# A nanobody against a bacterial response regulator receiver protein

A glutamate on a helix stood out at this site on the target, a bacterial response regulator receiver protein: the starting nanobody reached it from both CDR2 and CDR3.

Target sequence: MLMADDDVEDCMLATEAFEASGAAGAFSCVKDGIELMEYLSERVRSVAEELPGLILLDLNMPRKDGREALVEIKAEPALKHIPIVILTTSREGRDMTFTREAGANSFITKPDTFDEWVQIMKSLAQRWLAE

Starting nanobody (VHH): QVQLVESGGGLVQAGGSLRLSCAASRRTDDIYVRAWFRQAPGKEREFVAKIYWRKGITTYGDSVKGRFTISRDNAEYLVYLQMDSLKPEDTAVYYCAAAKFGYNSEKTEGYDYWGQGTQVTVSS

Predicted starting complex, target first:
């Protein structure tokens, strides 16, 4: 599972919640849309490295934001199969509509409690990363 | 470097309350997790509570859940532990801790800075 988010605390919360969820596999975090696209490009070129089974994508990031990254990923034949879940503080309907139309698989507003973070990670792992 | 100083420990009767405070020697804008641990005589340090600094999200050890509350004062970089319904089993030295990054943050290995501890004694 790969998360793209410039908020260091959210990356820590997500990482610890993923571990507490008991889900198998690795959790990694990149800080913006540029790092996200670089991470994915390296894995497309490498036979030894796997593409992530799920991307958690924040919308508001520096340099390249999540809306731009979503469009680019879904336009790339080598990447468009990867499930993308929006995980963001936004509650705006136009963000939900835009991201759904651009190919996002789900839209989740970041929770306010650690137990909710853990439940989200359990649900995402079961739905997208099932063994 | 950060120096952490606990205060507010003491002697209290079972069923009573105490509030611990933890001061930091400087602004802690680079510190993402603050926590309390405790150590009873002859036992290992036990996780009590943590707070993710910026969002205020909290987690508690099972033995204190519902009785203890961790909180913060953002402006003063203070961390508190409100301890209610105290039991003799809560008798320990209480340590405040801080981590730049909050990985393994329910284990002692996850923390970069530690206070000297403050004694809490709960009499029956």
């Amino acid at each position: 599972m790969l998360m793209a988010d410039d908020d260091v605390e959210d990356c820590m919360l997500a990482t610890e919640a993923f571990e507490a969820s008991g889900a198998a596999g690795a959790f990694s975090c990149v800080k913006d849309g540029i790092e996200l696209m670089e991470y994915l490009s390296e894995r497309v070129r490498s036979v030894a490295e796997e593409l992530p089974g799920l991307i958690l994508l924040d919308l508001n990031m520096p340099r390249k934001d999540g809306r731009e990254a979503l469009v680019e990923i879904k336009a790339e034949p080598a990447l468009k199969h990867i499930p993308i879940v929006i995980l963001t503080t936004s509650r705006e309907g136009r963000d939900m509509t835009f991201t759904r139309e651009a190919g996002a698989n789900s839209f989740i507003t970041k929770p306010d409690t650690f137990d909710e973070w853990v439940q989200i990670m359990k649900s995402l792992a079961q739905r997208w990363l099932a063994e | 470097q950060v120096q952490l100083v606990e205060s507010g420990g003491g002697l209290v009767q079972a069923g009573g309350s105490l509030r611990l405070s933890c001061a930091a020697s400087r602004r802690t804008d680079d510190i993402y997790v603050r926590a309390w641990f405790r150590q009873a005589p002859g036992k290992e340090r036990e996780f009590v509570a943590k707070i993710y600094w910026r969002k205020g999200i909290t987690t508690y050890g099972d033995s204190v859940k519902g009785r203890f509350t961790i909180s913060r004062d953002n402006a003063e970089y203070l961390v508190y532990l409100q301890m209610d319904s105290l039991k003799p089993e809560d008798t320990a030295v209480y340590y405040c801790a801080a981590a730049k990054f909050g990985y393994n943050s329910e284990k002692t290995e996850g923390y970069d800075y530690w206070g000297q501890g403050t004694q809490v004694t709960v009499s029956s």

Numbering ran sequentially along each chain and followed no antibody scheme. All structures and binding outcomes came from computation, and none was measured.

That glutamate, target E16, formed a salt bridge with binder K50 and hydrogen bonds with binder Y52, N104 and S105. Nearby, the target presented hydrophobic V8, M12 and L13, an acidic cluster of D7, E9 and D10, and a surface spanning D112 to F114. Every substitution was made in the nanobody, and each variant was compared with its parent, the best design up to that point.

## 1. K55N + F101Y

Predicted target engagement with K55N + F101Y was greatly reduced relative to the parent. Binder K55 had formed salt bridges with target D7 and D10, while binder F101 had rested against target V8 and M12. The variant could not be placed reliably. Losing the positive charge was a plausible cause, but the substitutions were not separated.

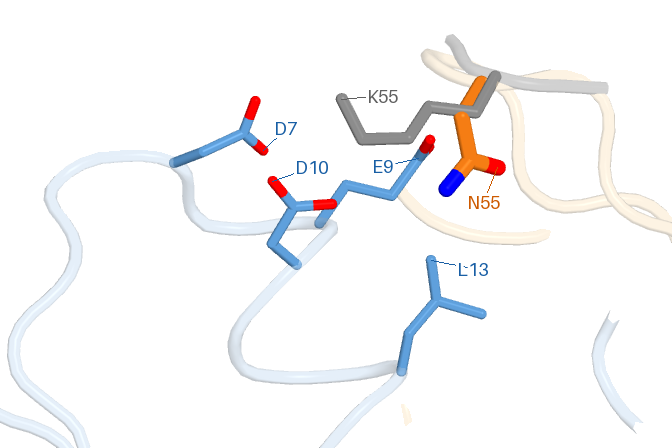
K55N is overlaid on the parent's pose near target D7, E9 and D10, with the old side chain gray, the new one orange and target residues blue. These views use one predicted model apiece and draw its polar contacts as dashes; the text follows the consensus of the predictions, so the two can differ.

## 2. Y32M

Y32M seemed to hurt predicted binding. The CDR1 tyrosine had lain against target V8 and M12, and the methionine's contacts were uncertain. A flexible chain may have covered this patch less well than a flat ring.

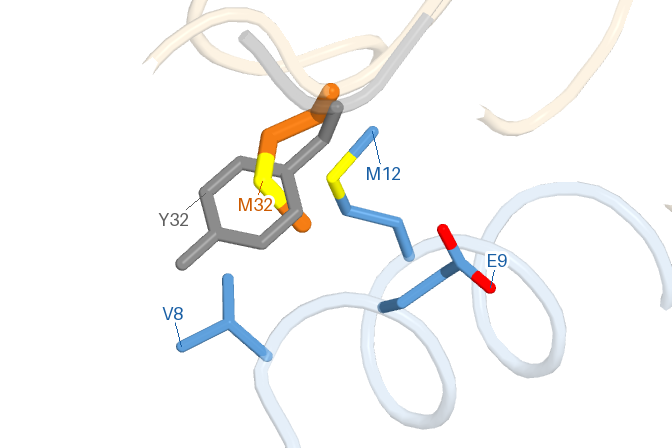
Y32M is shown with target V8, E9 and M12.

## 3. I57G + Y103F

The computed binding outcome for I57G + Y103F, against the parent, was a large loss. In CDR2, I57 had contacted target L13, D112, T113 and F114; in CDR3, Y103 had touched target T15. No dependable complex emerged. Stripping away the isoleucine side chain looked more disruptive than removing a hydroxyl, although neither change was tested alone.

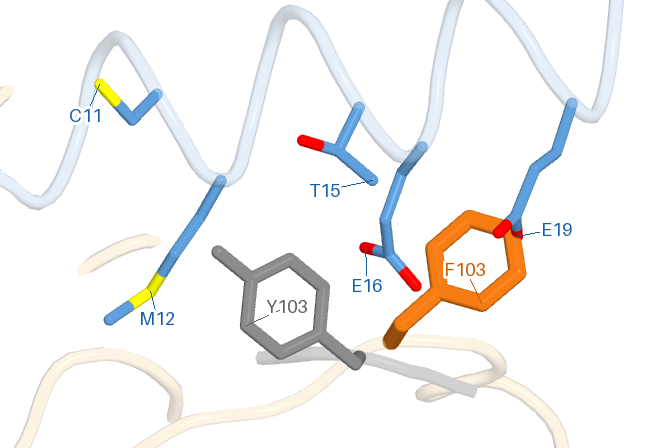
Y103F is overlaid on the parent's pose near target M12, T15 and E16.

## 4. Y103W

There was reason to expect that Y103W made binding weaker. The tyrosine had leaned on target T15, and the model could not settle on a placement for the variant. The larger indole may have been hard to accommodate beside the helix.

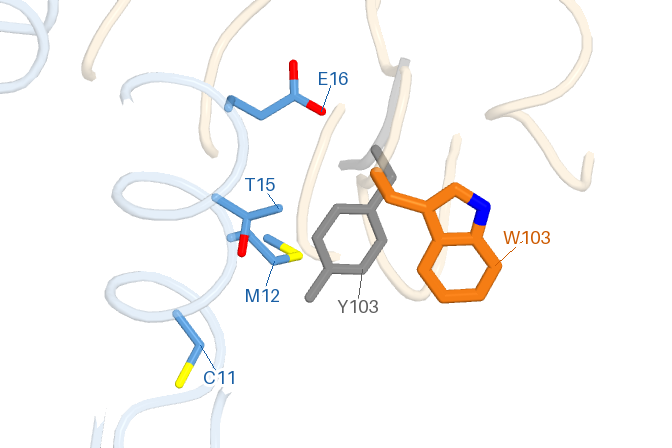
Y103W appears beside target C11, M12, T15 and E16.

## 5. Y103N

Y103N essentially left predicted binding as it was. Asparagine kept the contact with target T15, although binder N104 lost its backbone hydrogen bond to target E16. An aromatic ring appeared unnecessary here, but the starting design remained the parent.

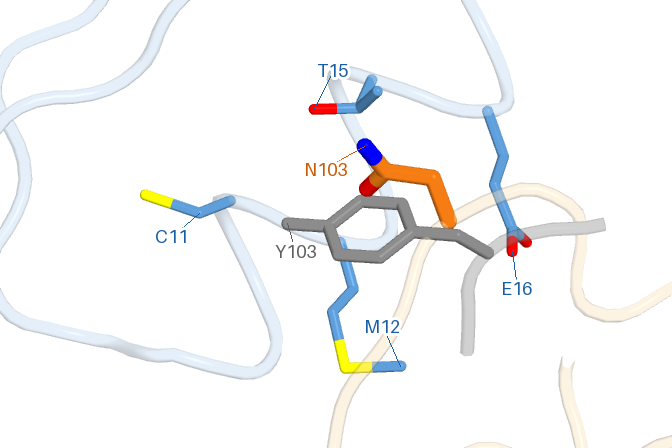
Y103N is drawn with target C11, M12, T15 and E16.

## 6. Y32E

With Y32E, modelled engagement was reduced relative to the parent. The ring that had covered target V8 and M12 was gone, and the new arrangement was unresolved. A carboxylate probably suited neither those hydrophobic residues nor the neighbouring target E9.

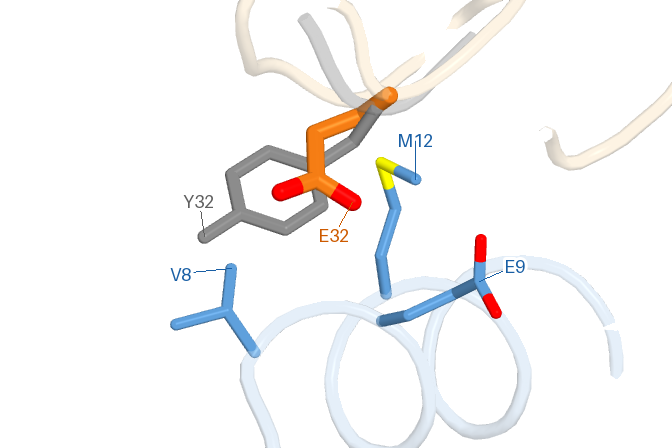
Y32E appears with target V8, E9 and M12.

## 7. Y32H

Y32H seemed to help predicted binding. Histidine preserved the packing against target V8 and M12 and also reached target E9, forming a hydrogen bond, while binder Y52 lost its contact with that glutamate. A compact ring able to donate a hydrogen bond apparently suited this mixed surface better than tyrosine, methionine or glutamate. Y32H was carried forward.

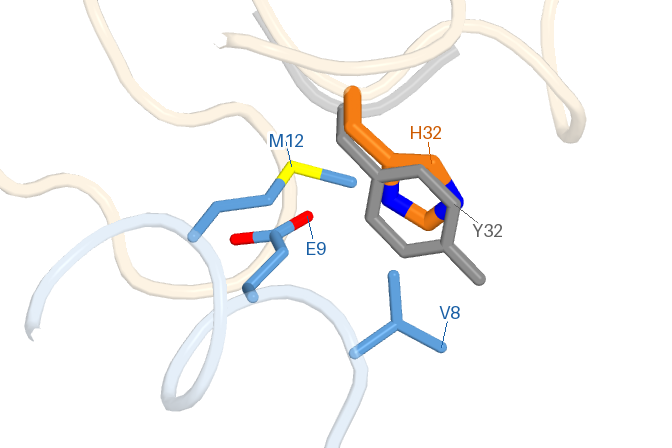
Y32H is drawn beside target V8, E9 and M12.

## 8. Y52R

For Y52R, the computed outcome against the parent was a large loss. This CDR2 tyrosine had lain across target M12 and L13 while hydrogen bonding to target E16. The arginine variant had no reliable placement, which suggested that positive charge could not replace the ring and hydroxyl, even on an acidic target.

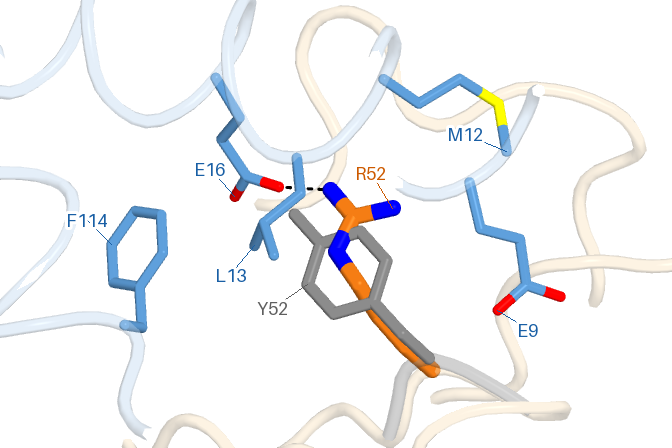
Y52R is shown among target E9, M12, L13, E16 and F114.

## 9. G102S

G102S was expected to make binding stronger. Both glycine and serine at this CDR3 position only grazed target M12 and E16, so direct contacts did not explain the gain. Elsewhere, binder V33 came against target M12, and binder F101 lost contact with target V8. Serine may have restrained or shifted the loop. G102S joined Y32H in the parent.

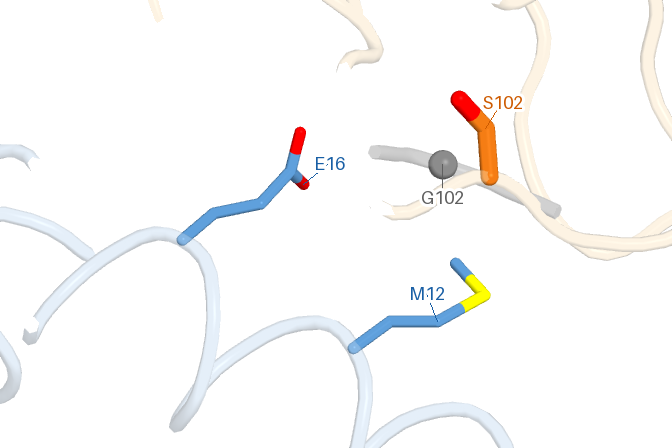
G102S appears near target M12 and E16.

## 10. S105D

What S105D did was sharply reduce predicted binding. The CDR3 serine had made both backbone and side-chain hydrogen bonds with target E16. The variant's geometry was uncertain, but repulsion between aspartate and that glutamate was a likely contributor.

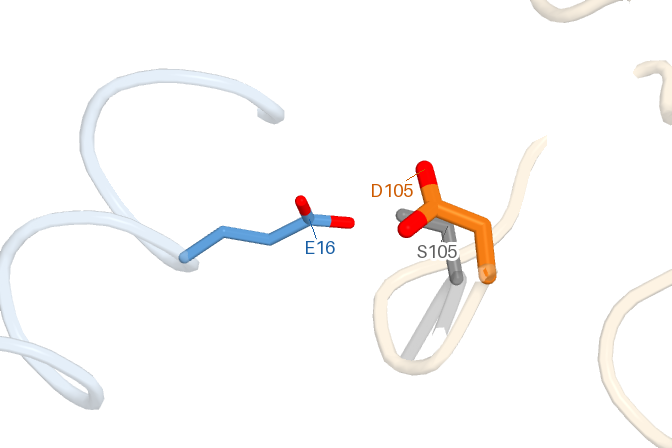
S105D is shown with target E16.

## 11. K55Y

Modelled engagement with K55Y fell far below that of the parent. The CDR2 lysine had paired with target D7 and D10 and made a backbone hydrogen bond to target E9. No trustworthy arrangement was found with tyrosine, whose neutral ring presumably could not stand in for the charge.

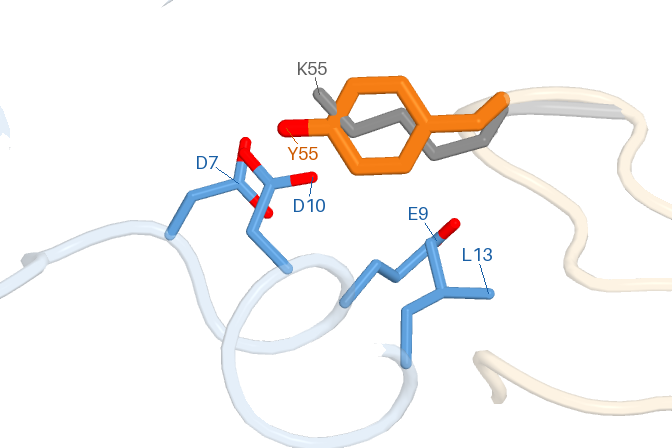
K55Y is overlaid on the parent's pose beside target D7, E9, D10 and L13.

## 12. S105N

S105N appeared to hurt computed binding. Asparagine still touched target E16 but made neither of the serine's hydrogen bonds. Polarity alone seemed insufficient, perhaps because the longer amide could not match the hydroxyl's geometry.

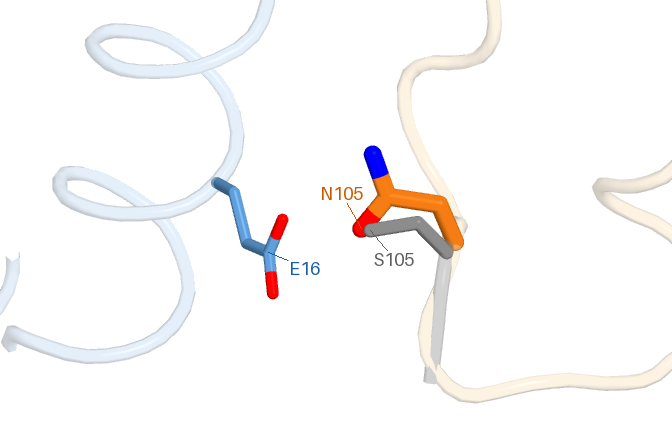
S105N is drawn beside target E16.

## 13. N104R

The predicted outcome for N104R, compared with the parent, was a wash. Asparagine and arginine made the same backbone hydrogen bond from CDR3 to target E16, which may explain why the side chain mattered little. The added charge formed no salt bridge, and the substitution was not kept.

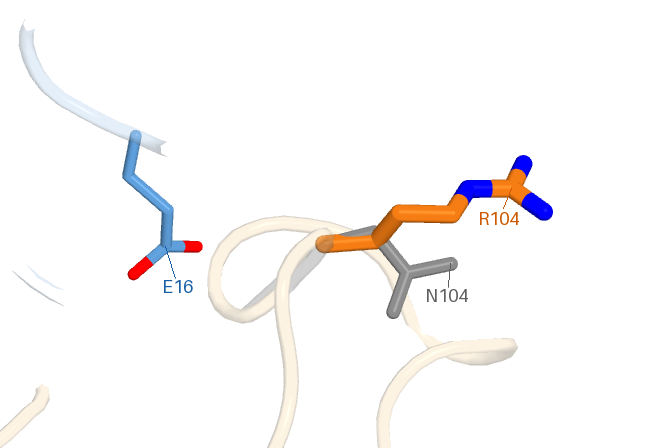
N104R appears with target E16.

## 14. V33I + E106G

There was reason to expect stronger binding from V33I + E106G. In CDR1, isoleucine lay against target M12 as valine had; in CDR3, glycine remained at the fringe of target E16, as glutamate had. Fuller hydrophobic contact or relief of charge repulsion could have helped, but the contacts did not distinguish these explanations. Both substitutions entered the parent together.

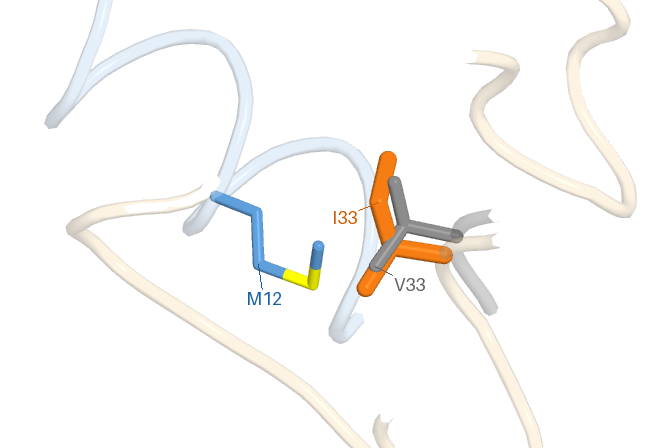
V33I is shown beside target M12.

## 15. K55V

K55V, put simply, cut predicted binding severely. Lysine had bridged target D7 and D10 while lying along target E9 and L13, and the valine variant could not be positioned with confidence. As with asparagine and tyrosine, the absence of a long, positively charged side chain was the likely problem.

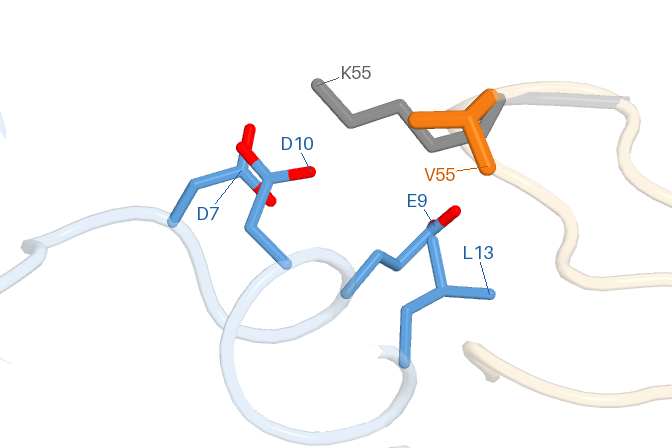
K55V is overlaid on the parent's pose near target D7, E9, D10 and L13.

## 16. S105G

Computed engagement with S105G was greatly reduced relative to the parent. Glycine kept the backbone hydrogen bond to target E16 but lacked the hydroxyl's, and binder N104 lost its backbone bond to the same residue. A new salt bridge between binder K65 and target D115 did not compensate. The serine probably both held the glutamate and steadied its own loop.

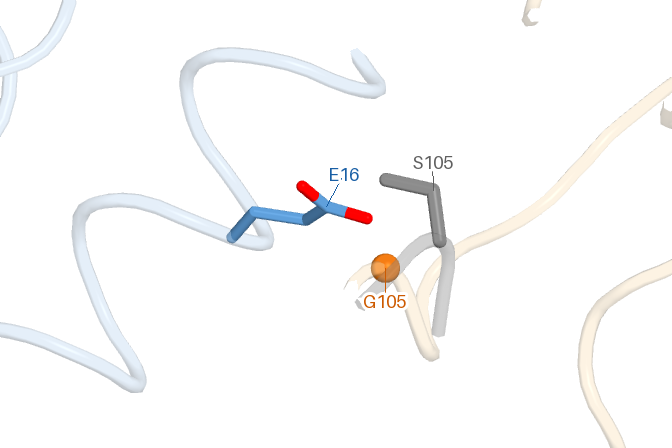
S105G is drawn with target E16.

## 17. Y52Q + I57V

Y52Q + I57V seemed to hurt predicted binding badly. Binder Y52 had engaged target M12, L13 and E16, and binder I57 had spanned target L13 and D112 to F114. The new contacts could not be established. Both substitutions removed hydrophobic surface from CDR2, and either could have contributed.

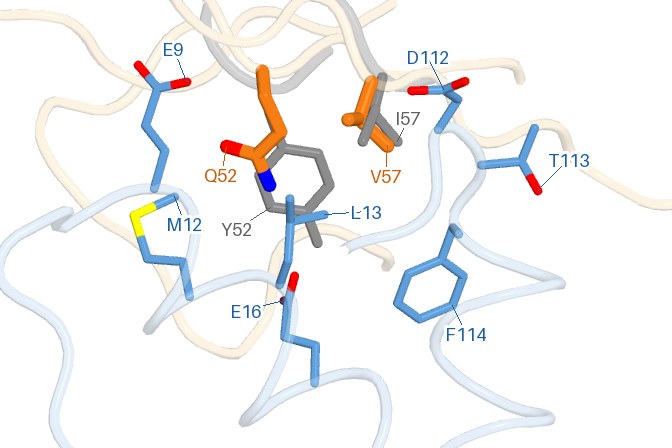
Y52Q + I57V is shown with target M12, L13, E16 and D112 to F114.

## 18. Y52K + N104R

The modelled outcome for Y52K + N104R, against the parent, was a large loss. Binder Y52 had covered target M12 and L13 and, like the backbone of binder N104, had bonded to target E16. No reliable complex was obtained. Because N104R alone had been neutral in an earlier parent, losing the tyrosine was the likelier cause.

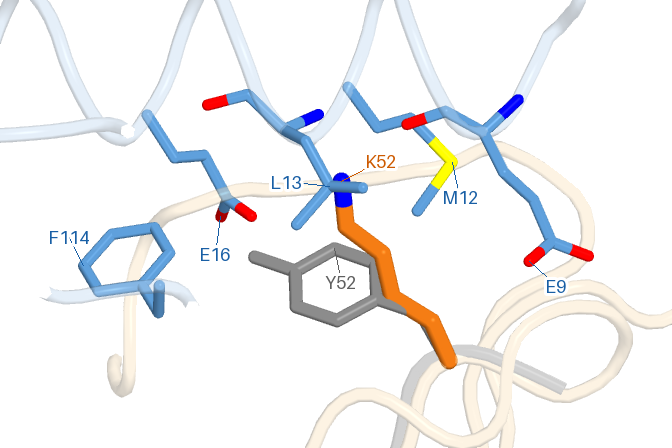
Y52K is overlaid on the parent's pose near target M12, L13 and E16.

## The final design

The best design was variant 14, carrying Y32H + V33I + G102S + E106G. Its predicted binding was far better than that of the starting nanobody, and its interface was modelled with confidence.

Final sequence: QVQLVESGGGLVQAGGSLRLSCAASRRTDDIHIRAWFRQAPGKEREFVAKIYWRKGITTYGDSVKGRFTISRDNAEYLVYLQMDSLKPEDTAVYYCAAAKFSYNSGKTEGYDYWGQGTQVTVSS

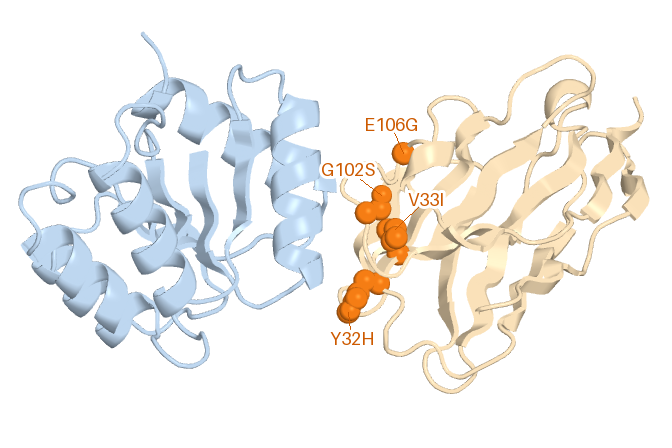
The whole final complex shows the target in pale blue and the binder in pale orange, with side chains that differ from the start as orange spheres.

## What the target wanted from a binder

The predictions favored a CDR2 that matched both the charged and the hydrophobic parts of the site. That meant binder K55 reaching target D7 and D10, and binder Y52 covering target M12 and L13 while bonding to target E16. Binder I57 supplied hydrophobic bulk toward target F114, although it was never changed alone. The salt bridge from binder K50 to target E16 and the backbone bonds from binder W53 and R54 to target E9 persisted, but those positions went untested.

In CDR1, the predictions favored histidine at position 32, between target V8 and E9. In CDR3, they favored serine at 102 and a small hydroxyl at 105 for target E16. Binder I33 and G106 were supported only as a pair, while positions 103 and 104 tolerated asparagine and arginine, respectively.

The changes to avoid in the binder were neutral residues at 55, acidic ones at 32 or 105, methionine at 32, tryptophan at 103, and loss of the hydroxyl at 105 or the tyrosine at 52. Despite the site's acidity, added positive charge brought no predicted gain at 52 or 104; it was favored where it already met a target carboxylate.